The binder covered a surface of Protein THEM6 made up of a hydrophobic helix at the start of the chain, the loop after it, and neighboring helices bearing lysines.

Target sequence: MIYLLLASFFKPRLPIVKPENALVMRVLPNDLDINIHMNNGRYLTICDLSRVDMFIRTGLAKTMYKEGWIPVVSEHTMKYKKPLNPFQKYEVTMQITGWDEKSFHMIHTFLVNGKVMAEGTSFGCVLSKSGVIPPEKVMETVTRRLEAKNAGR

Starting sequence of the 76-residue helical minibinder: MKEQAVSIFRRMARALKRNDDEEAERFFYQLDDLVDEMNERGMYEELEELPHRMMRIIAEEGVSNRKITRIFLGGN

The two are predicted to dock like this:
Amino acid sequence: MIYLLLASFFKPRLPIVKPENALVMRVLPNDLDINIHMNNGRYLTICDLSRVDMFIRTGLAKTMYKEGWIPVVSEHTMKYKKPLNPFQKYEVTMQITGWDEKSFHMIHTFLVNGKVMAEGTSFGCVLSKSGVIPPEKVMETVTRRLEAKNAGR
Amino acid sequence: MKEQAVSIFRRMARALKRNDDEEAERFFYQLDDLVDEMNERGMYEELEELPHRMMRIIAEEGVSNRKITRIFLGGN
């Protein structure tokens, strides 16, 4: 966890609108199931790491922390096309594609040498003590914070 | 600029260990500004080296991972 925070902090910033990132990973022994392939549930954990990287680099993590907001995943789907093998190097990409009244929409893709091995979607909500924070308000808040930072000479 | 970032991070870690959160936060914002400048200048190779060096500083200074995580997520 802490190394991921540090690594993400020093990476280039991402735009707040339709951000896209990529992480390069390797299939580790603890990732494997009985068929000696990456466990289907492990894909969801890797997608969580993609979200952390993106939230740090867009300014969403800091914004949510300062506002007392908690991100939660409400839905996640995954389509498994080809298995990931032991020690295989792969890339996981993520993009926030948009939002509706309650949730941000995200897509995830697992690639080996440009070939899609798995792909999925997730829906994320932002919660406060008083309920769901609409994505539009989340976007307004982070945008205002980023604009104030750039203007606060 | 890489060495400047290392110096700021070490000062931040020392402040966190002393429980001087206000001073640590000031160093955090200095580091954040410097990283933004390094990214604007395209200094990606120097930036890529920094996470490893920062992990070493955390170990050397004996600051808790919890304190580091807290300041990077919120700065408060």
């Amino acid at each position: 966890m802490i190394y991921l925070l540090l690594a993400s902090f020093f990476k280039p910033r991402l735009p707040i609108v339709k951000p896209e990132n990529a992480l390069v990973m390797r299939v580790l022994p603890n990732d494997l199931d009985i068929n000696i392939h990456m466990n289907n549930g492990r894909y969801l954990t890797i997608c969580d790491l993609s979200r952390v990287d993106m939230f740090i680099r867009t300014g969403l993590a800091k914004t949510m922390y300062k506002e007392g907001w908690i991100p939660v995943v409400s839905e996640h789907t995954m389509k498994y096309k080809k298995p990931l093998n032991p020690f295989q190097k792969y890339e996981v990409t993520m993009q926030i594609t948009g939002w509706d009244e309650k949730s941000f929409h995200m897509i995830h893709t697992f690639l080996v040498n440009g070939k899609v091995m798995a792909e999925g979607t997730s829906f994320g909500c932002v919660l406060s003590k008083s309920g769901v924070i609409p994505p539009e308000k989340v976007m307004e808040t982070v945008t205002r914070r980023l604009e104030a930072k750039n203007a606060g000479r | 600029m890489k060495e400047q970032a290392v110096s700021i991070f070490r000062r931040m870690a020392r402040a966190l260990k002393r429980n001087d959160d206000e001073e640590a936060e000031r160093f955090f914002y200095q580091l954040d500004d410097l990283v933004d400048e390094m990214n604007e200048r395209g200094m990606y190779e120097e930036l890529e080296e920094l996470p490893h060096r920062m992990m070493r500083i955390i170990a050397e200074e004996g600051v808790s991972n919890r304190k580091i995580t807290r300041i990077f997520l919120g700065g408060n």

Every complex described here was modeled, and every binding outcome was predicted from those models rather than measured. Each round modified the best design so far, called the template. Residues belong to the binder unless marked as the target's.

Round 1 tried p.Asn39Leu/p.Glu45Pro/p.Phe72His. Asn39 had rested on target Pro12, Glu45 had no stable partner, and Phe72 had lain against target Leu6 and Phe9. As a result of these replacements, much predicted affinity was lost. No reliable binding pose emerged. A proline in helix 3 or a polar histidine facing hydrophobic residues could each have been responsible.

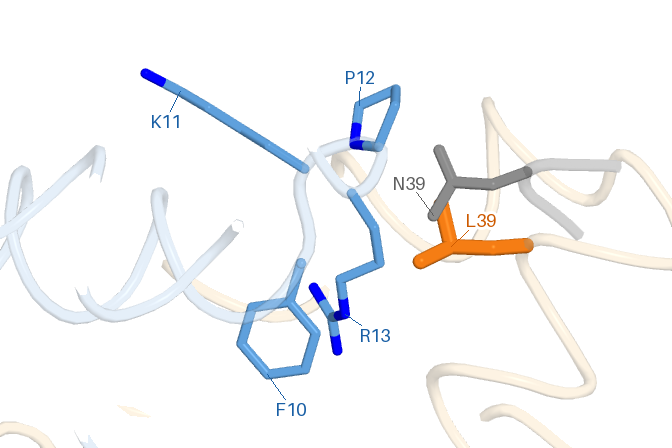
The p.Asn39Leu site, with the old side chain gray, the new one orange, and target Phe10, Lys11, Pro12 and Arg13 blue. The close-ups each come from a single predicted structure, whose polar contacts are dashed; the description keeps to bonds found in a majority of the models.

Round 2 tried p.Ile8Leu/p.Asn39Leu/p.His52Glu. Ile8 in helix 1 had made no lasting contact, Asn39 in helix 2 had touched target Pro12, and His52 in helix 3 had grazed target Tyr3. Honestly, this mutant looked like an improvement in the model, and it became the template. Leu39 spread across target Lys11, Pro12 and Arg13, while Leu8 and Glu52 added no contacts. Elsewhere, Asp33 gained a salt bridge to target Lys149 and Leu73 reached target Val52. Leucine plausibly suited the loop's proline ring and side-chain carbons, although its effect was not isolated.

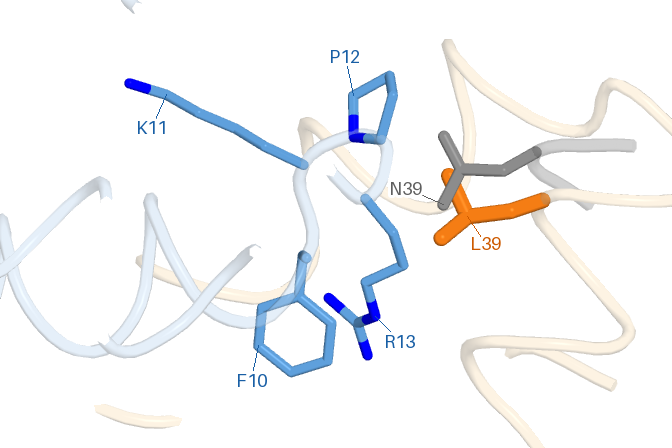
The p.Asn39Leu site beside target Phe10 through Arg13.

Round 3 introduced p.Leu47Trp/p.Phe72Arg. Leu47 in helix 3 had contacted target Phe10, and Phe72 in helix 4 had covered target Leu6 and Phe9. The call for this pair was that predicted binding was sharply down. The binder could not be placed with confidence. Tryptophan may have been too bulky, or arginine may have put a charge into a nonpolar patch.

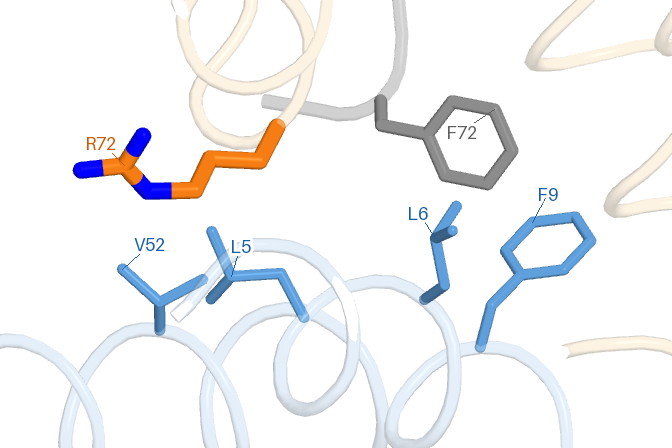
The p.Phe72Arg site with target Leu5, Leu6, Phe9 and Val52.

Round 4 made p.Phe28Leu/p.Glu52Phe/p.Thr69Lys. Phe28 had touched target Phe9 and Lys62, Glu52 had skimmed target Tyr3, and Thr69 had sat on target Leu5. What happened to modeled binding was that it fell steeply. Leu28 kept only target Phe9, Phe52 settled on target Tyr3, and Lys69 shifted to target Ile2. Met54 also lost target Leu6, so a long, charged residue at 69 may have disturbed the fit along the hydrophobic helix.

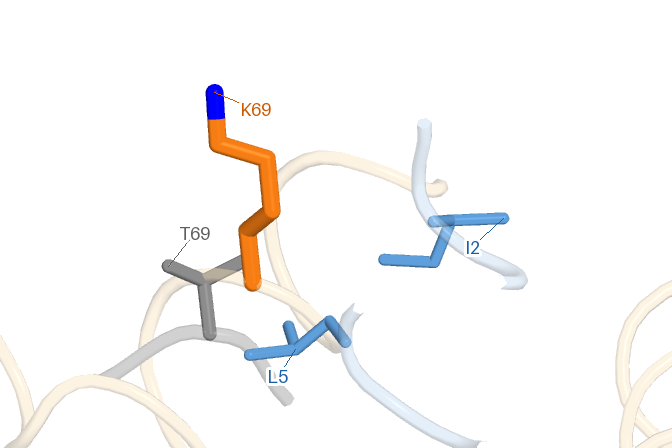
The p.Thr69Lys site with target Ile2 and Leu5.

Round 5 tested p.Leu31Val/p.Asn65Ile. Leu31 in helix 2 had met target Phe9, and Asn65 in helix 4 had met target Ile2. The annotation for this pair was strongly affinity-reducing, as computed. Ile65 kept its partner, but Val31 had no steady contact, and the binder's Phe9 lost target Leu6. Valine was probably too short to reach the target's aromatic ring, and it also favors helices less than leucine does.

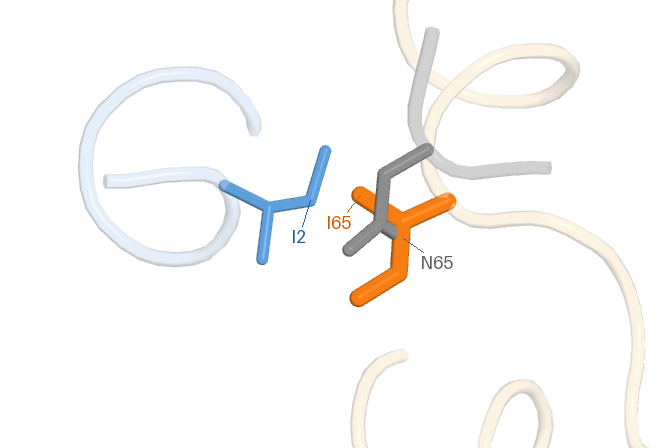
The p.Asn65Ile site with target Ile2.

Round 6 combined p.Tyr29Met/p.Leu31Met/p.Glu52Lys. Tyr29 had leaned on target Lys62 and Lys66, Leu31 on target Phe9, and Glu52 only faintly on target Tyr3. As a result of the three replacements, expected affinity dropped greatly. Met29 retained only target Lys62, while Met31 and Lys52 kept the old contacts. Asp33 lost its salt bridge and Leu39 lost target Pro12, suggesting that helix 2 sat less snugly.

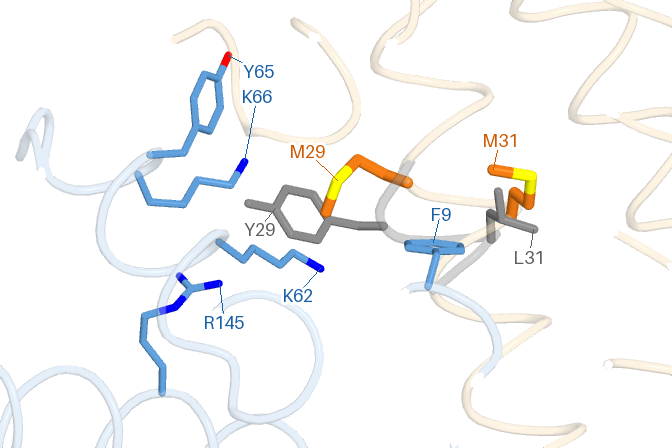
The p.Tyr29Met/p.Leu31Met sites with target Phe9, Lys62, Tyr65 and Lys66.

Round 7 tried p.Asp33Leu/p.Ile58Leu/p.Ile71Met. Asp33 had paired with target Lys149, Ile58 had brushed target Ile2 and Leu6, and Ile71 had no regular partner. Honestly, the mutant looked like a step forward in predicted binding, and all three replacements entered the template. Leu33 lay against target Lys149, Leu58 remained marginal, and Met71 just reached target Lys62, while Tyr29 left target Lys62 and Lys66. Packing along the lysine's carbon chain may have been worth more than an exposed salt bridge, though the credit could not be divided.

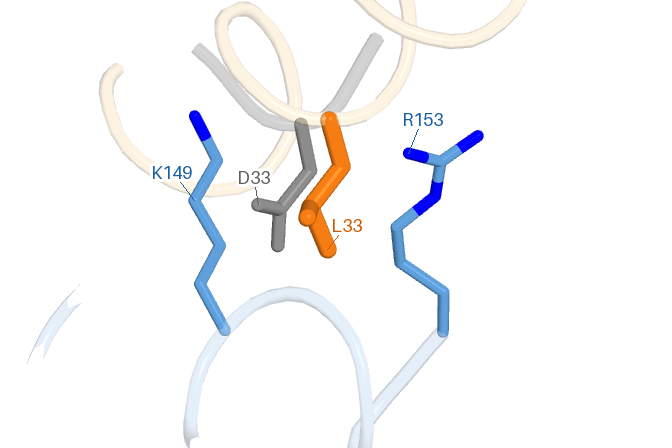
The p.Asp33Leu site with target Lys149 and Arg153.

Round 8 introduced p.Glu25Lys/p.Glu40Asp/p.Met55Phe. Glu25 had formed salt bridges with target Lys62 and Lys66, Glu40 had paired with target Arg153, and Met55 had covered target Ile2, Tyr3 and Leu6. The call here was that computed binding was far down. Asp40 and Phe55 kept those partners, but Lys25 held none. Reversing a charge beside the target's lysines was a likely cause, though the rigid ring at 55 could also have fitted poorly.

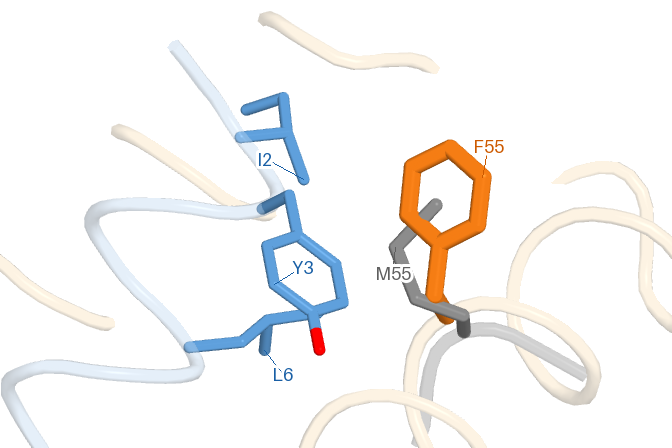
The p.Met55Phe site with target Ile2, Tyr3 and Leu6.

Round 9 made p.Glu25Gly/p.Leu50Tyr/p.Phe72Tyr. Glu25 had engaged target Lys62 and Lys66, Leu50 target Phe10, and Phe72 target Leu6 and Phe9. What happened to predicted binding was that it went down a long way. The model gave no trustworthy pose. Possible causes included a helix-weakening glycine in place of an acid, extra bulk at 50, and a buried hydroxyl at 72.

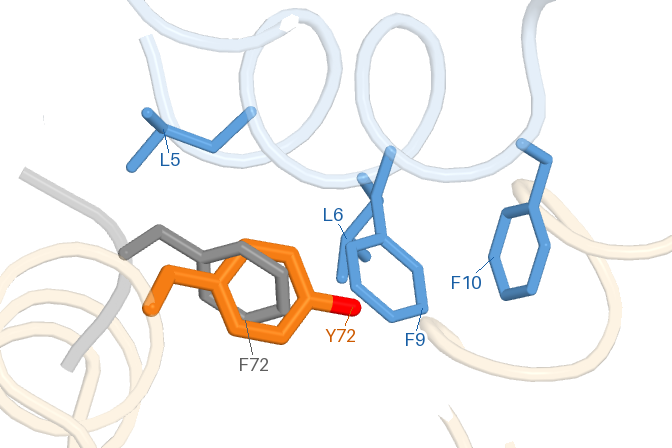
The p.Phe72Tyr site with target Leu5, Leu6, Phe9 and Phe10.

Round 10 tested p.Phe28Leu/p.Leu50Gln. Phe28 had contacted target Phe9 and Lys62, and Leu50 had contacted target Phe10. The predicted annotation for this pair was affinity-enhancing, and both were carried into the template. Leu28 still touched target Phe9, Gln50 still touched target Phe10, and Val35 gained target Arg13. These small shifts did not clearly explain the gain. They did suggest that Leu28 had not been the main problem in round 4.

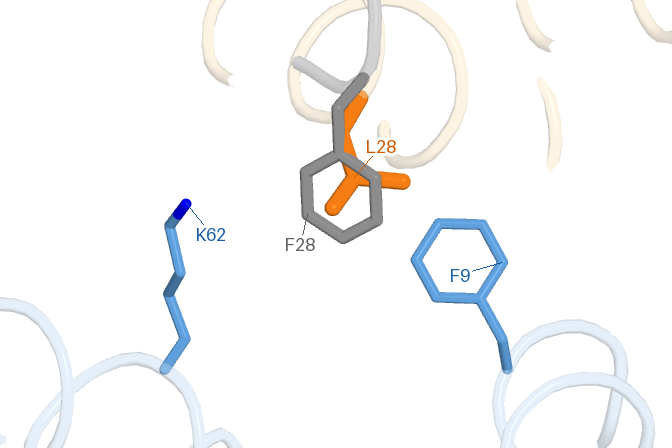
The p.Phe28Leu site with target Phe9 and Lys62.

Round 11 combined p.Leu39Lys/p.Leu47Phe/p.Arg70Gln. Leu39 had spanned target Lys11 through Arg13, Leu47 had touched target Phe10, and Arg70 had grazed target Tyr65. As a result of this set, a large amount of modeled affinity was lost. Lys39 hydrogen-bonded to the backbone of target Phe9 and Lys11, while Phe47 and Gln70 kept the old partners. Glu25 let go of target Tyr65 and Lys66. The new hydrogen bonds apparently did not make up for that loss and for leucine's packing.

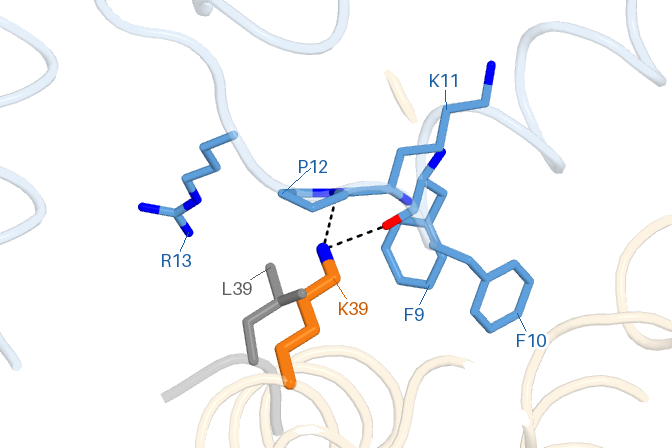
The p.Leu39Lys site with target Phe9 through Arg13.

Round 12 tried p.Leu28Phe/p.Asp36Leu, both in helix 2. Leu28 had rested on target Phe9, and Asp36 had formed salt bridges with target Arg13 and Lys149. Honestly, this mutant looked like a big step backward in the prediction. No dependable pose was found. Because earlier templates had docked with Phe28, removal of the acid between two positive charges was the likelier cause.

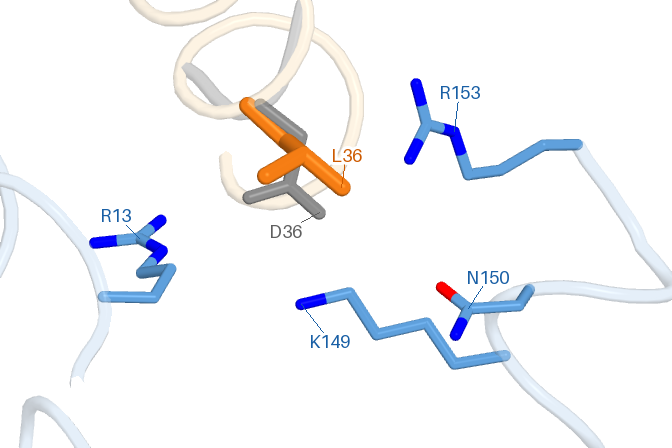
The p.Asp36Leu site, with the variant laid onto the earlier design's pose, beside target Arg13, Lys149 and Arg153.

Round 13 introduced p.Leu39Arg/p.Glu52Gly. Leu39 had covered target Lys11 through Arg13, and Glu52 had scarcely reached target Tyr3. The call for the pair was that expected binding was heavily down. Arg39 hydrogen-bonded to the backbone of target Phe9 and Lys11 but brought its charge close to target Arg13. Glu25 again lost its partners. As with lysine, a positive residue seemed ill-suited to this basic loop, and glycine may also have loosened helix 3.

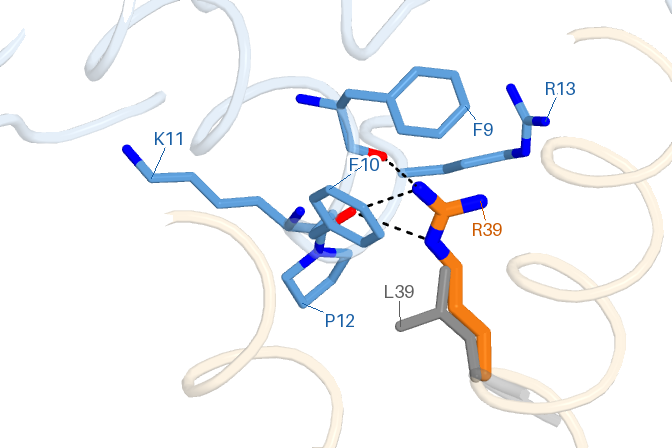
The p.Leu39Arg site with target Phe9 through Arg13.

Round 14 made p.Asp32Tyr/p.Glu52Arg/p.Asn65Asp. Asp32 had touched target Phe9 and bridged target Arg13 and Lys149, Glu52 had brushed target Tyr3, and Asn65 had met target Ile2. What happened to computed binding was that it dropped markedly. Tyr32 packed among target Phe9, Ile56, Ala61 and Lys62 and hydrogen-bonded to the backbone of target Ile56, while Arg52 and Asp65 kept the old contacts. The lost salt bridges probably outweighed the added packing, and the ring may have displaced Leu31, which left target Phe9.

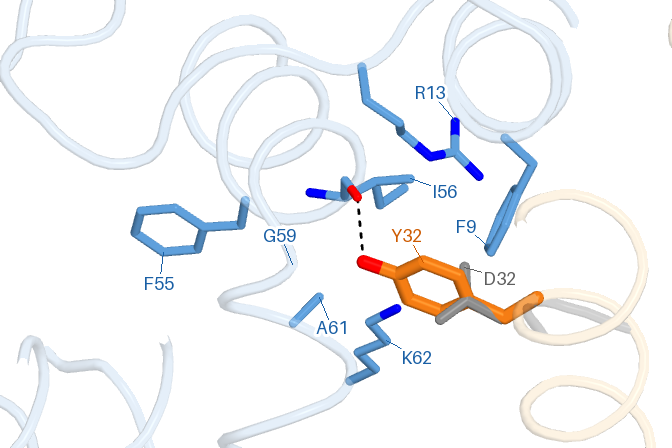
The p.Asp32Tyr site, with the old binder laid onto the new pose, beside target Phe9, Arg13, Ile56, Ala61 and Lys62.

Round 15 tested p.Leu33Phe/p.Asp36Ser. Leu33 had lain on target Lys149 and Arg153, and Asp36 had paired with target Arg13 and Lys149. The annotation from the model was strongly affinity-reducing. Phe33 kept only target Arg153, and Ser36 made no stable contact. Together with round 12, this pointed to a need for negative charge at 36.

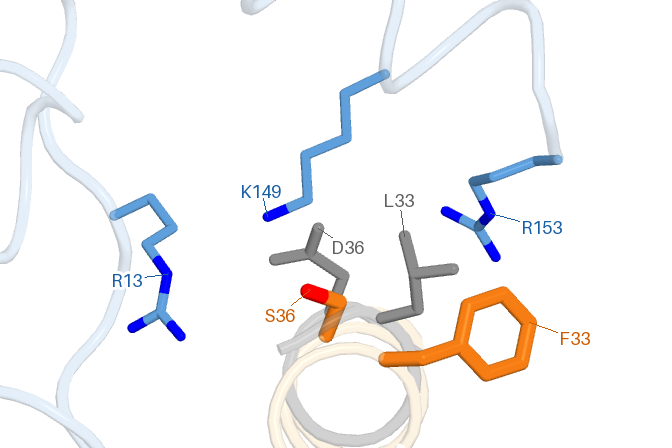
The p.Leu33Phe/p.Asp36Ser sites with target Arg13, Lys149 and Arg153.

Round 16 combined p.Tyr29Glu/p.Glu52Lys/p.Thr69Lys. Tyr29 had touched target Lys149, Glu52 had skimmed target Tyr3, and Thr69 had sat on target Leu5. As a result of these replacements, predicted affinity was lost. Glu29 formed salt bridges with target Lys62 and Lys66, and Lys52 stayed peripheral. As in round 4, Lys69 moved to target Ile2 and Met54 lost target Leu6, which may have outweighed the new charge pairs.

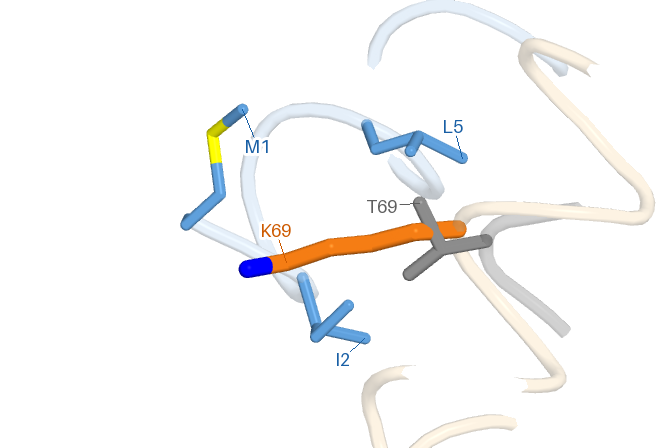
The p.Thr69Lys site with target Met1, Ile2 and Leu5.

The best design was the round 10 template, carrying p.Ile8Leu/p.Phe28Leu/p.Asp33Leu/p.Asn39Leu/p.Leu50Gln/p.His52Glu/p.Ile58Leu/p.Ile71Met. Its interface was modeled with confidence, and it was predicted to bind far better than the start.

Final sequence: MKEQAVSLFRRMARALKRNDDEEAERFLYQLDLLVDEMLERGMYEELEEQPERMMRILAEEGVSNRKITRMFLGGN

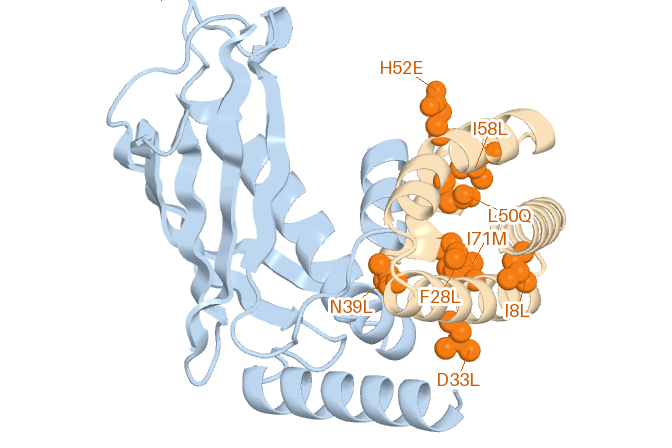
The whole final complex, with the target pale blue, the binder pale orange, and side chains that differ from the start as orange spheres.

Overall, the predictions favored a largely nonpolar cradle for target Ile2, Leu5, Leu6, Phe9 and Phe10, built from Leu28, Leu31, Val35, Leu47, Pro51, Met54, Met55, Ile68, Phe72 and Leu73. Beside it they favored acids along helix 2: Asp32 and Asp36 for target Arg13 and Lys149, Glu25 for target Lys66, and Glu40 for target Arg153. Leucine was preferred at 33 and 39, where it could lie along the target's basic side chains.

The predictions disfavored designs that replaced Phe72 with something more polar, even tyrosine, or removed the acids at 25, 32 or 36. They also disfavored those with a positive charge at 39 or 69, an aromatic ring at 47, or a substitute for Leu31 or Glu52, although contacts did not explain the preference at 52. Because replacements always came in groups, each of these preferences remained an inference.